Substitutions in a minibinder against a DUF1640-domain-containing protein

The target is a DUF1640-domain-containing protein from Chroococcales.

Target sequence: MSPVTENELQELKDLIQELKTEIKSELRDFKEEVNNKFNSVEKHLIDLEKSQARIDGRLEAQKSAIDKIPDLAEKVGELKNWRQIAIIFFTALITGTLGWFLRSGKF

Starting binder sequence: AEAMIMVIRQLDRLKRKLDALKRRYAEVMAQAPNDSPTTLLAKKKGNQNDADALERELQRIEGLLEAVFAAQ

Backbone model:
């Protein structure tokens, strides 16, 4: 009776250890599967973030070019003003010279 | 005897929790084409955290089992 009882107790301990080991292995395998799939998703997310950064960079470059349009318009306006001032100046010189020549000198 | 039965019950409960986590993970993967990458990442991170919690629970049960075997 006692040897059979000890053998049965040892068998129970072995079965409990086997069950524990099986659960531990299954949990480890599950964690590895999740990590592998997670690494794949993380890589795709990083690639998506890089693509978004390139898009944002192109938008920022386009915005920078758009913001420089007012500066270009100002510089063009300065050139138009300088040309207009020059035209007025030369027109005044021509008109004044011609008027002086016609009225005072020539007569 | 009672201590061994308690350990068996706790291992069975942990196994059921692991099976439930596996089912939830399968549902996450089935919804993956419909989820945004950010949402999917959050769901996978949650599954990793839950798996880590189950691992800690298993370590506690291993300690309990060792104590029970030492008392025998």

All structures and binding effects here are computed predictions, which only experiments could confirm.

1. What does p.Leu65Ile, in the binder's second helix, do to the starting design? Prediction: The modelled interaction gets stronger, and this candidate becomes the current lead. Leucine rests against target Ile16, while isoleucine also reaches target Lys20. Binder Val7 gains contact with target Ile16, although binder Glu62 loses its salt bridge to Lys20. Branching nearer the backbone may fit this patch better.

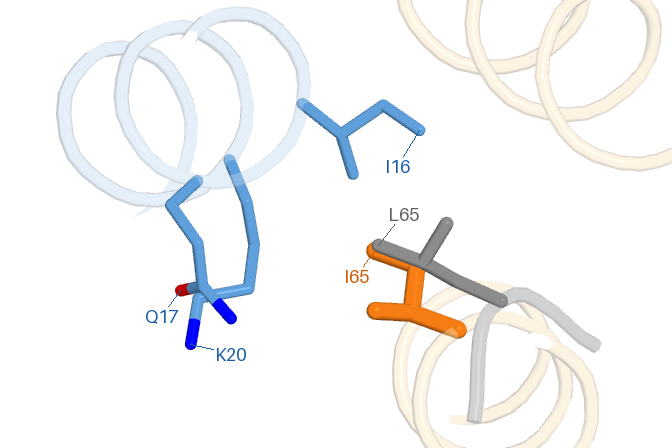
The p.Leu65Ile site, with the old side chain in gray, the new one in orange, and target Ile16, Gln17 and Lys20 in blue. These views use one predicted model apiece and draw its polar contacts as dashes; the discussion ignores those that don't recur across predictions.

2. Does shortening an amide in the second helix with p.Gln48Asn matter? Prediction: Predicted affinity is about the same, and the current lead stays. Either side chain only grazes target Val34 and Asn35, so there is probably little to lose. Binder Ala51 loses contact with target Phe30 at no evident cost.

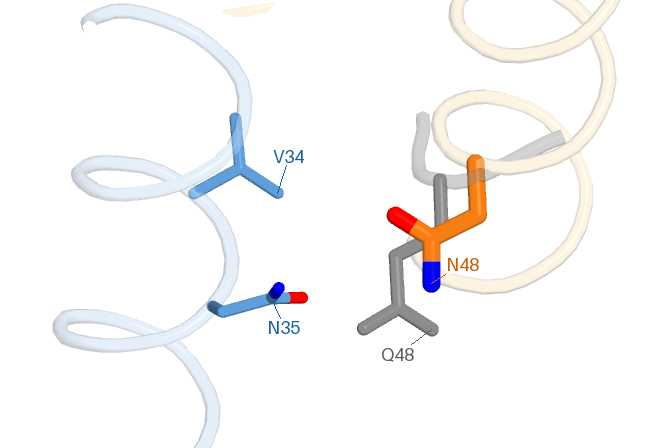
The p.Gln48Asn site with target Val34 and Asn35.

3. How does p.Leu11Val, in the first helix, compare with the current lead? Prediction: It comes out behind in the prediction and is dropped. Leucine lies against target Ile16, Lys20 and Ile23, whereas valine meets only Leu19. Valine is still hydrophobic but seems too short to span this surface. New contacts from binder Leu41 to target Val41 and Leu45 do not make up the difference.

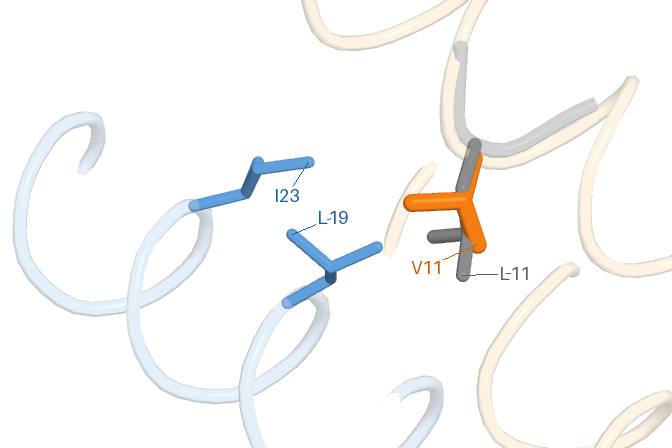
The p.Leu11Val site with target Leu19 and Ile23, the old binder overlaid on the new pose.

4. What follows when p.Asp19Asn removes a negative charge from the first helix? Prediction: The predicted effect is neutral, so aspartate stays. Binder Asp19 sits near the similarly charged target Glu26, while asparagine has no lasting target contact. Binder Lys15 also gains a salt bridge to target Glu22. Both changes look helpful, so the contacts leave the tie unexplained.

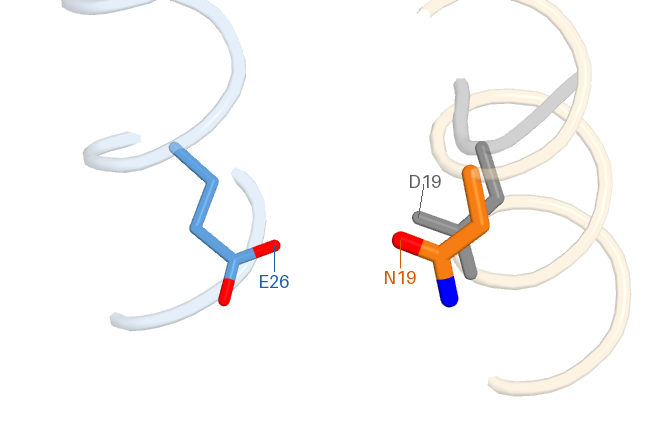
The p.Asp19Asn site with target Glu26.

5. What is the effect of placing an aromatic ring in the first helix with p.Leu18Phe? Prediction: The candidate is level with the current lead in the prediction and is not kept. Phenylalanine retains leucine's contacts with target Glu26 and Leu27 and adds Phe30, while binder Asp19 no longer lies close to Glu26. Either hydrophobic side chain appears adequate here.

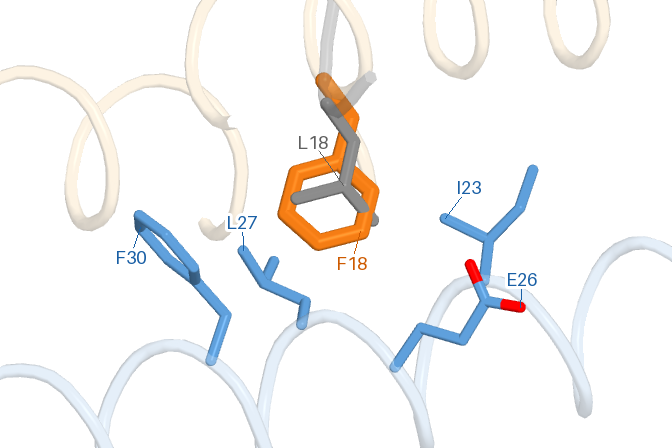
The p.Leu18Phe site with target Ile23, Glu26, Leu27 and Phe30.

6. How does the binder fare when p.Leu21Ala trims a first-helix side chain to a methyl group? Prediction: Predicted affinity is higher, making this candidate the current lead. Alanine touches target Phe30, as leucine does, and binder Asn47 now meets target Val34. The smaller residue may let the helices settle more comfortably around the target's bulky ring.

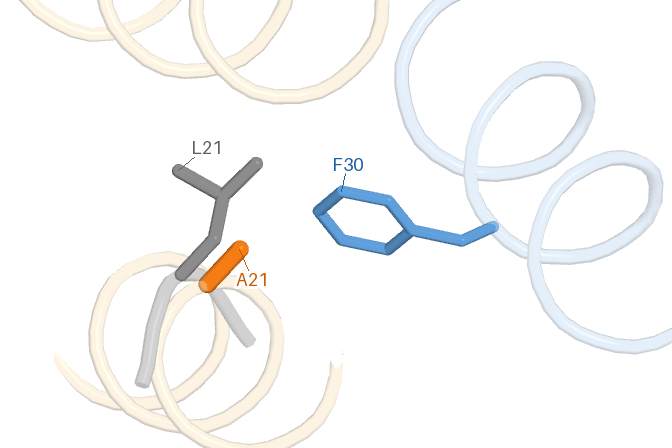
The p.Leu21Ala site with target Phe30.

7. Does the flexible, unbranched side chain of p.Leu11Met make a difference in the first helix? Prediction: The modelled interaction is about as strong as before, and leucine stays. Methionine preserves the contacts with target Ile16, Lys20 and Ile23 and adds Leu19. Its similar size and nonpolar character probably let it do the same job.

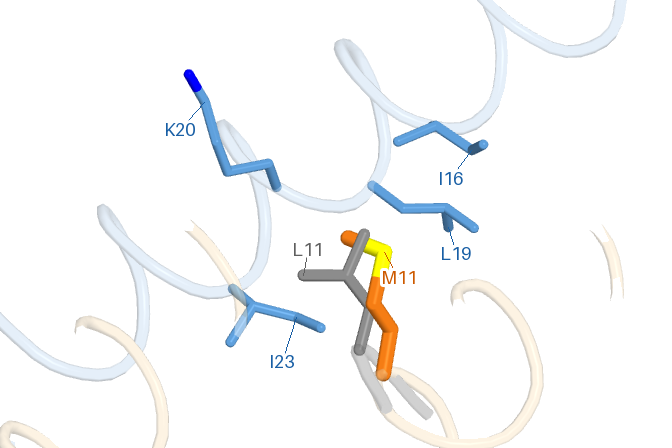
The p.Leu11Met site with target Ile16, Leu19, Lys20 and Ile23.

8. What happens when p.Tyr25Glu exchanges a first-helix ring for an acid? Prediction: Predicted affinity hardly moves, so the current lead stands. Tyrosine lies against target Phe30, Glu33 and Val34. Glutamate keeps Phe30 and forms a salt bridge with target Lys37, but brings its charge near the acidic Glu33. Binder Lys44 also gains contact with target Val41. The gains and losses may cancel.

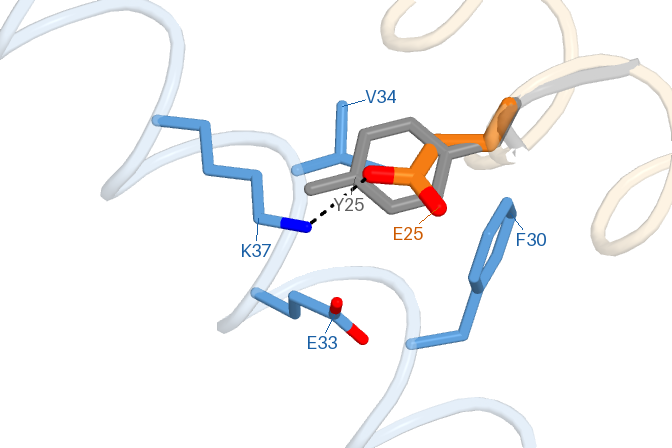
The p.Tyr25Glu site with target Phe30, Glu33, Val34 and Lys37, the old binder overlaid on the new pose.

9. What does a positive charge in the first helix, from p.Leu11Lys, do? Prediction: This candidate is expected to be a far weaker binder and is set aside. It cannot be placed reliably on the target, so its contacts are unknown. Leucine sits among target Ile16, Lys20 and Ile23, and a lysine there would plausibly bury a charge in nonpolar surroundings beside another positive residue.

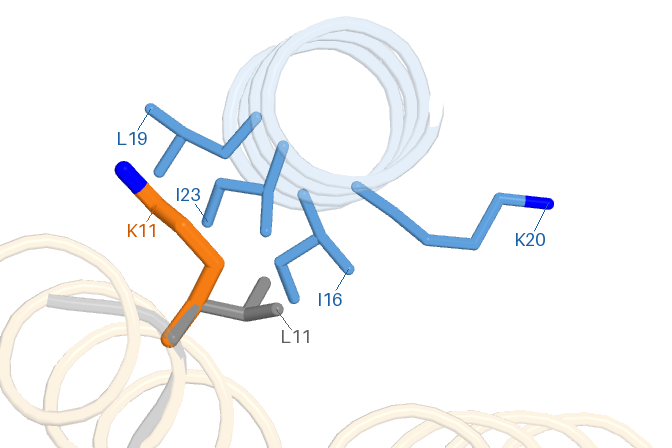
The p.Leu11Lys variant overlaid on the earlier design's pose, with target Ile16, Leu19, Lys20 and Ile23.

10. How does a polar but uncharged residue, from p.Leu11Gln, fare at that position? Prediction: It roughly ties in the prediction and is not adopted. Glutamine gives up leucine's contacts with target Lys20 and Ile23, but touches Ile16 and Leu19 and hydrogen-bonds to the Ile16 backbone. Binder Ile8 also meets target Leu15. The hydrogen bond may offset the cost of moving an amide out of water.

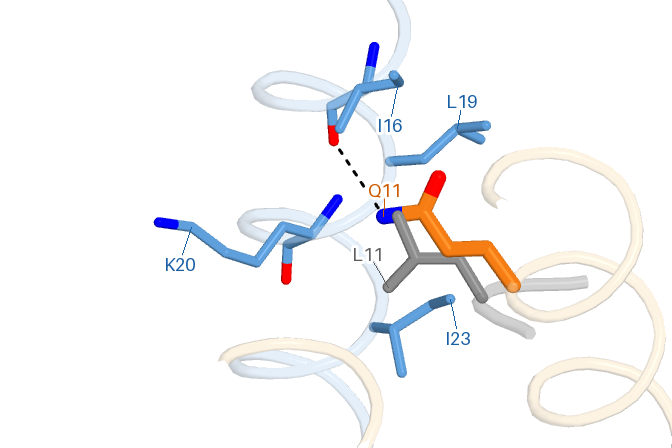
The p.Leu11Gln site with target Ile16, Leu19, Lys20 and Ile23.

11. What comes of p.Ile65Tyr, which puts an aromatic side chain in the second helix? Prediction: Predicted affinity is much lower, and isoleucine is retained. Tyrosine keeps contact with target Ile16 and hydrogen-bonds to Gln17, but loses Lys20. Binder Leu11, Leu40 and Phe69 also part from target Lys20, Val41 and Ile16, respectively, while binder Ile8 and Leu11 pick up target Leu15 and Leu19. Such scattered changes suggest that the ring shifts the whole binder.

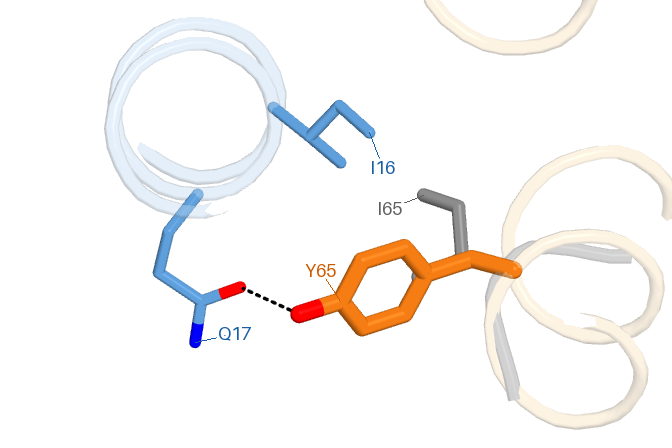
The p.Ile65Tyr site with target Ile16 and Gln17, the old binder overlaid on the new pose.

12. Does turning a first-helix amide into an acid with p.Gln10Glu change anything? Prediction: The modelled interaction is essentially unchanged, and glutamine stays. Neither residue is in sustained contact with the target, which probably explains why the charge matters so little.

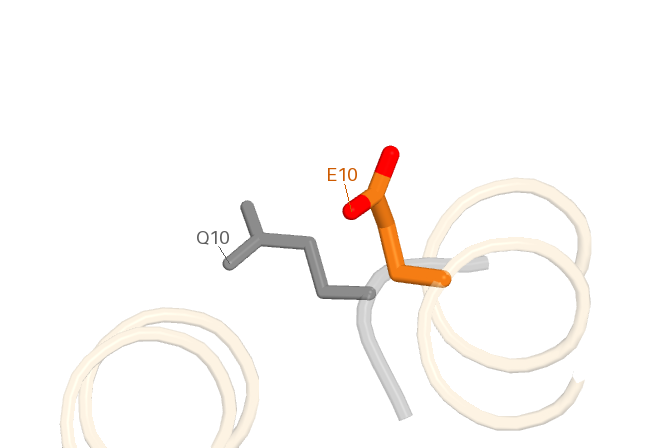
The p.Gln10Glu site, with no target residue near enough to draw.

13. What about the reverse exchange, p.Glu55Gln, in the second helix? Prediction: The predicted effect is negligible, leaving the current lead in place. Glutamate's salt bridge to target Lys31 gives way to glutamine packing against target Leu27. That packing may compensate, or the charge pair may contribute little, as is common for those exposed to water.

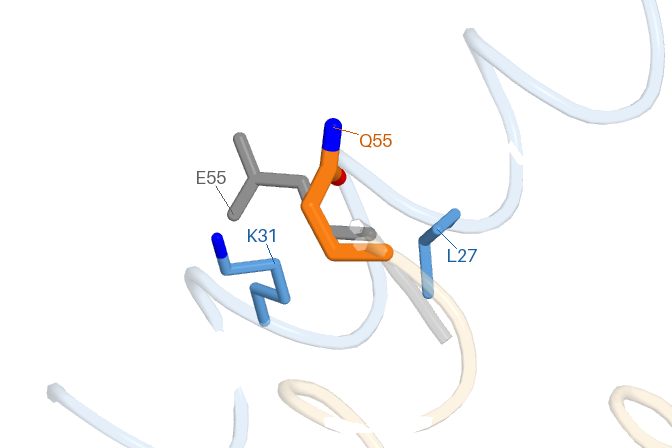
The p.Glu55Gln site with target Leu27 and Lys31.

14. How does p.Gln72Trp, in the loop at the binder's C-terminus, perform? Prediction: The modelled interaction gets weaker, so the substitution is dropped. Tryptophan keeps glutamine's contact with target Lys13 and adds target Leu9, but binder Leu11 loses target Ile16. Bulk at the edge may disturb more useful packing farther in.

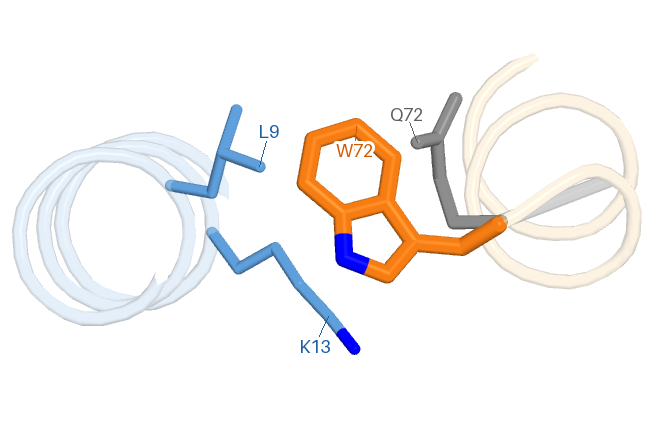
The p.Gln72Trp site with target Leu9 and Lys13.

15. What does p.Ala1Lys do in the loop at the binder's N-terminus? Prediction: The predicted effect is negative, and the current lead is unchanged. Alanine only brushes target Val4, whereas lysine forms a salt bridge with target Glu8. That apparently favorable contact does not explain the result.

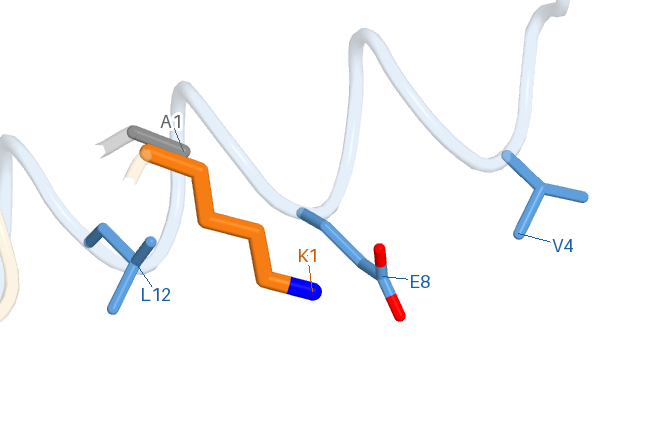
The p.Ala1Lys site with target Val4, Glu8 and Leu12.

16. Where does a small polar residue in the first helix, from p.Leu11Ser, rank? Prediction: The candidate is expected to be a weaker binder and is not kept. Serine trades leucine's contacts with target Ile16, Lys20 and Ile23 for Leu19, and binder Asp52 loses its salt bridge to target Lys31. Taken with the valine, methionine, glutamine and lysine candidates, this suggests that the position needs reach without charge.

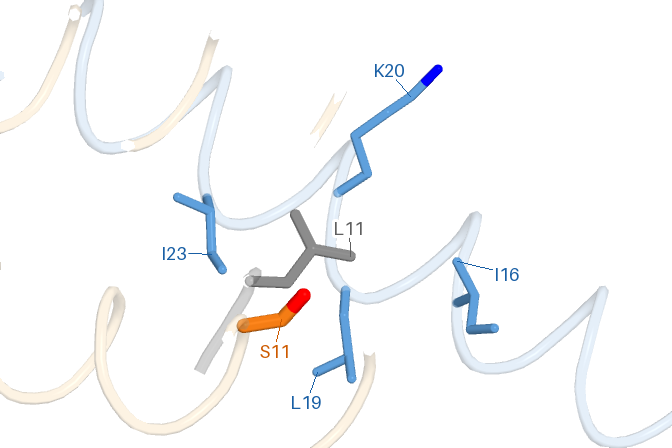
The p.Leu11Ser site with target Ile16, Leu19, Lys20 and Ile23.

17. What results when p.Ala1Ser adds a hydroxyl at the N-terminus? Prediction: The candidate comes out ahead in the prediction and becomes the current lead. Alanine's faint contact with target Val4 disappears and serine has no stable partner, so the contacts offer no explanation. Serine often caps the start of a helix, which is one possible reason.

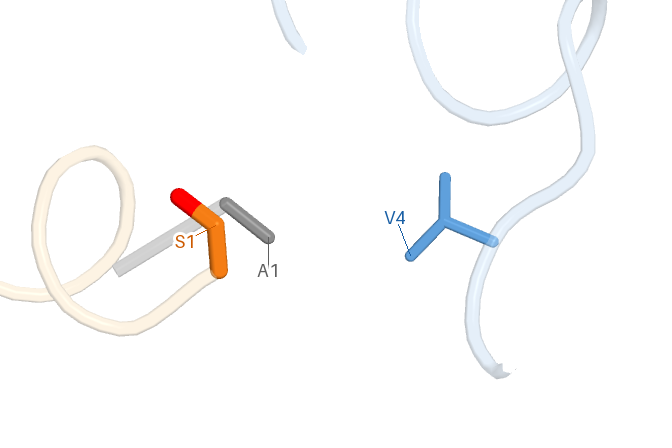
The p.Ala1Ser site with target Val4.

18. How does p.Lys44Leu, replacing a charged side chain with a nonpolar one in the second helix, turn out? Prediction: The predicted effect is positive, and the substitution is carried forward. Leucine retains lysine's contacts with target Lys37 and Phe38 and adds Val41, though binder Leu41 loses target Leu45. It probably suits this largely hydrophobic patch better and avoids placing a positive charge beside target Lys37.

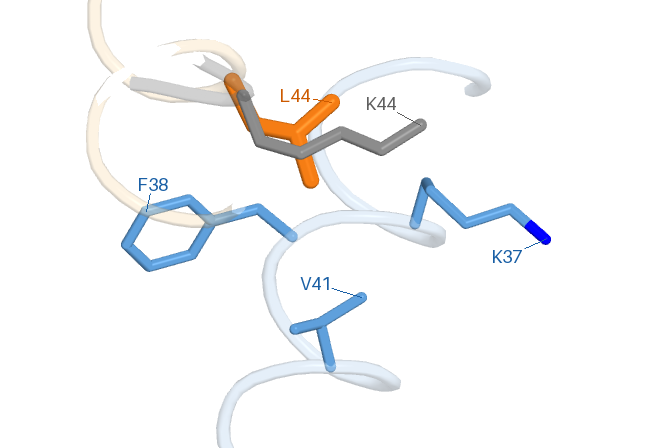
The p.Lys44Leu site with target Lys37, Phe38 and Val41.

The best candidate overall combines p.Ala1Ser, p.Leu21Ala, p.Lys44Leu and p.Leu65Ile. It is expected to be a far stronger binder than the starting design, and its interface is modelled with confidence.

Its sequence: SEAMIMVIRQLDRLKRKLDAAKRRYAEVMAQAPNDSPTTLLAKLKGNQNDADALERELQRIEGLIEAVFAAQ

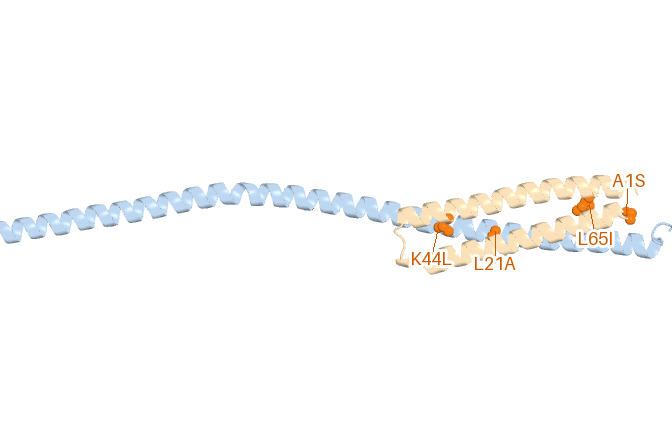
The whole final complex, with the target in pale blue, the binder in pale orange and side chains that differ from the start as orange spheres.

The predictions favor a binder whose two helices lay mostly nonpolar side chains along the target's helical surface. Binder Met4, Val7, Ile8, Ile65 and Phe69 gather around target Ile16, and binder Leu11 and Leu14 meet target Ile23. Binder Leu18, Leu54 and Leu58 cover target Leu27, while binder Leu40, Leu41 and Leu44 surround target Val41. Salt bridges join binder Lys15 and Lys22 to target Glu26, binder Asp52 and Glu55 to target Lys31, and binder Glu62 to target Lys24, although the Glu55 bridge appears dispensable.

Among the binder positions varied, the predictions favor isoleucine at 65, a small alanine at 21, a hydrophobic leucine at 44 and serine at 1. Position 11 does best with an uncharged side chain of sufficient reach, such as leucine, methionine or glutamine. Positions 10, 18, 19, 25, 48 and 55 tolerate the substitutions tried. The predictions argue against short residues or lysine at 11, tyrosine at 65, tryptophan at 72 and lysine at 1, even where these bring a new contact.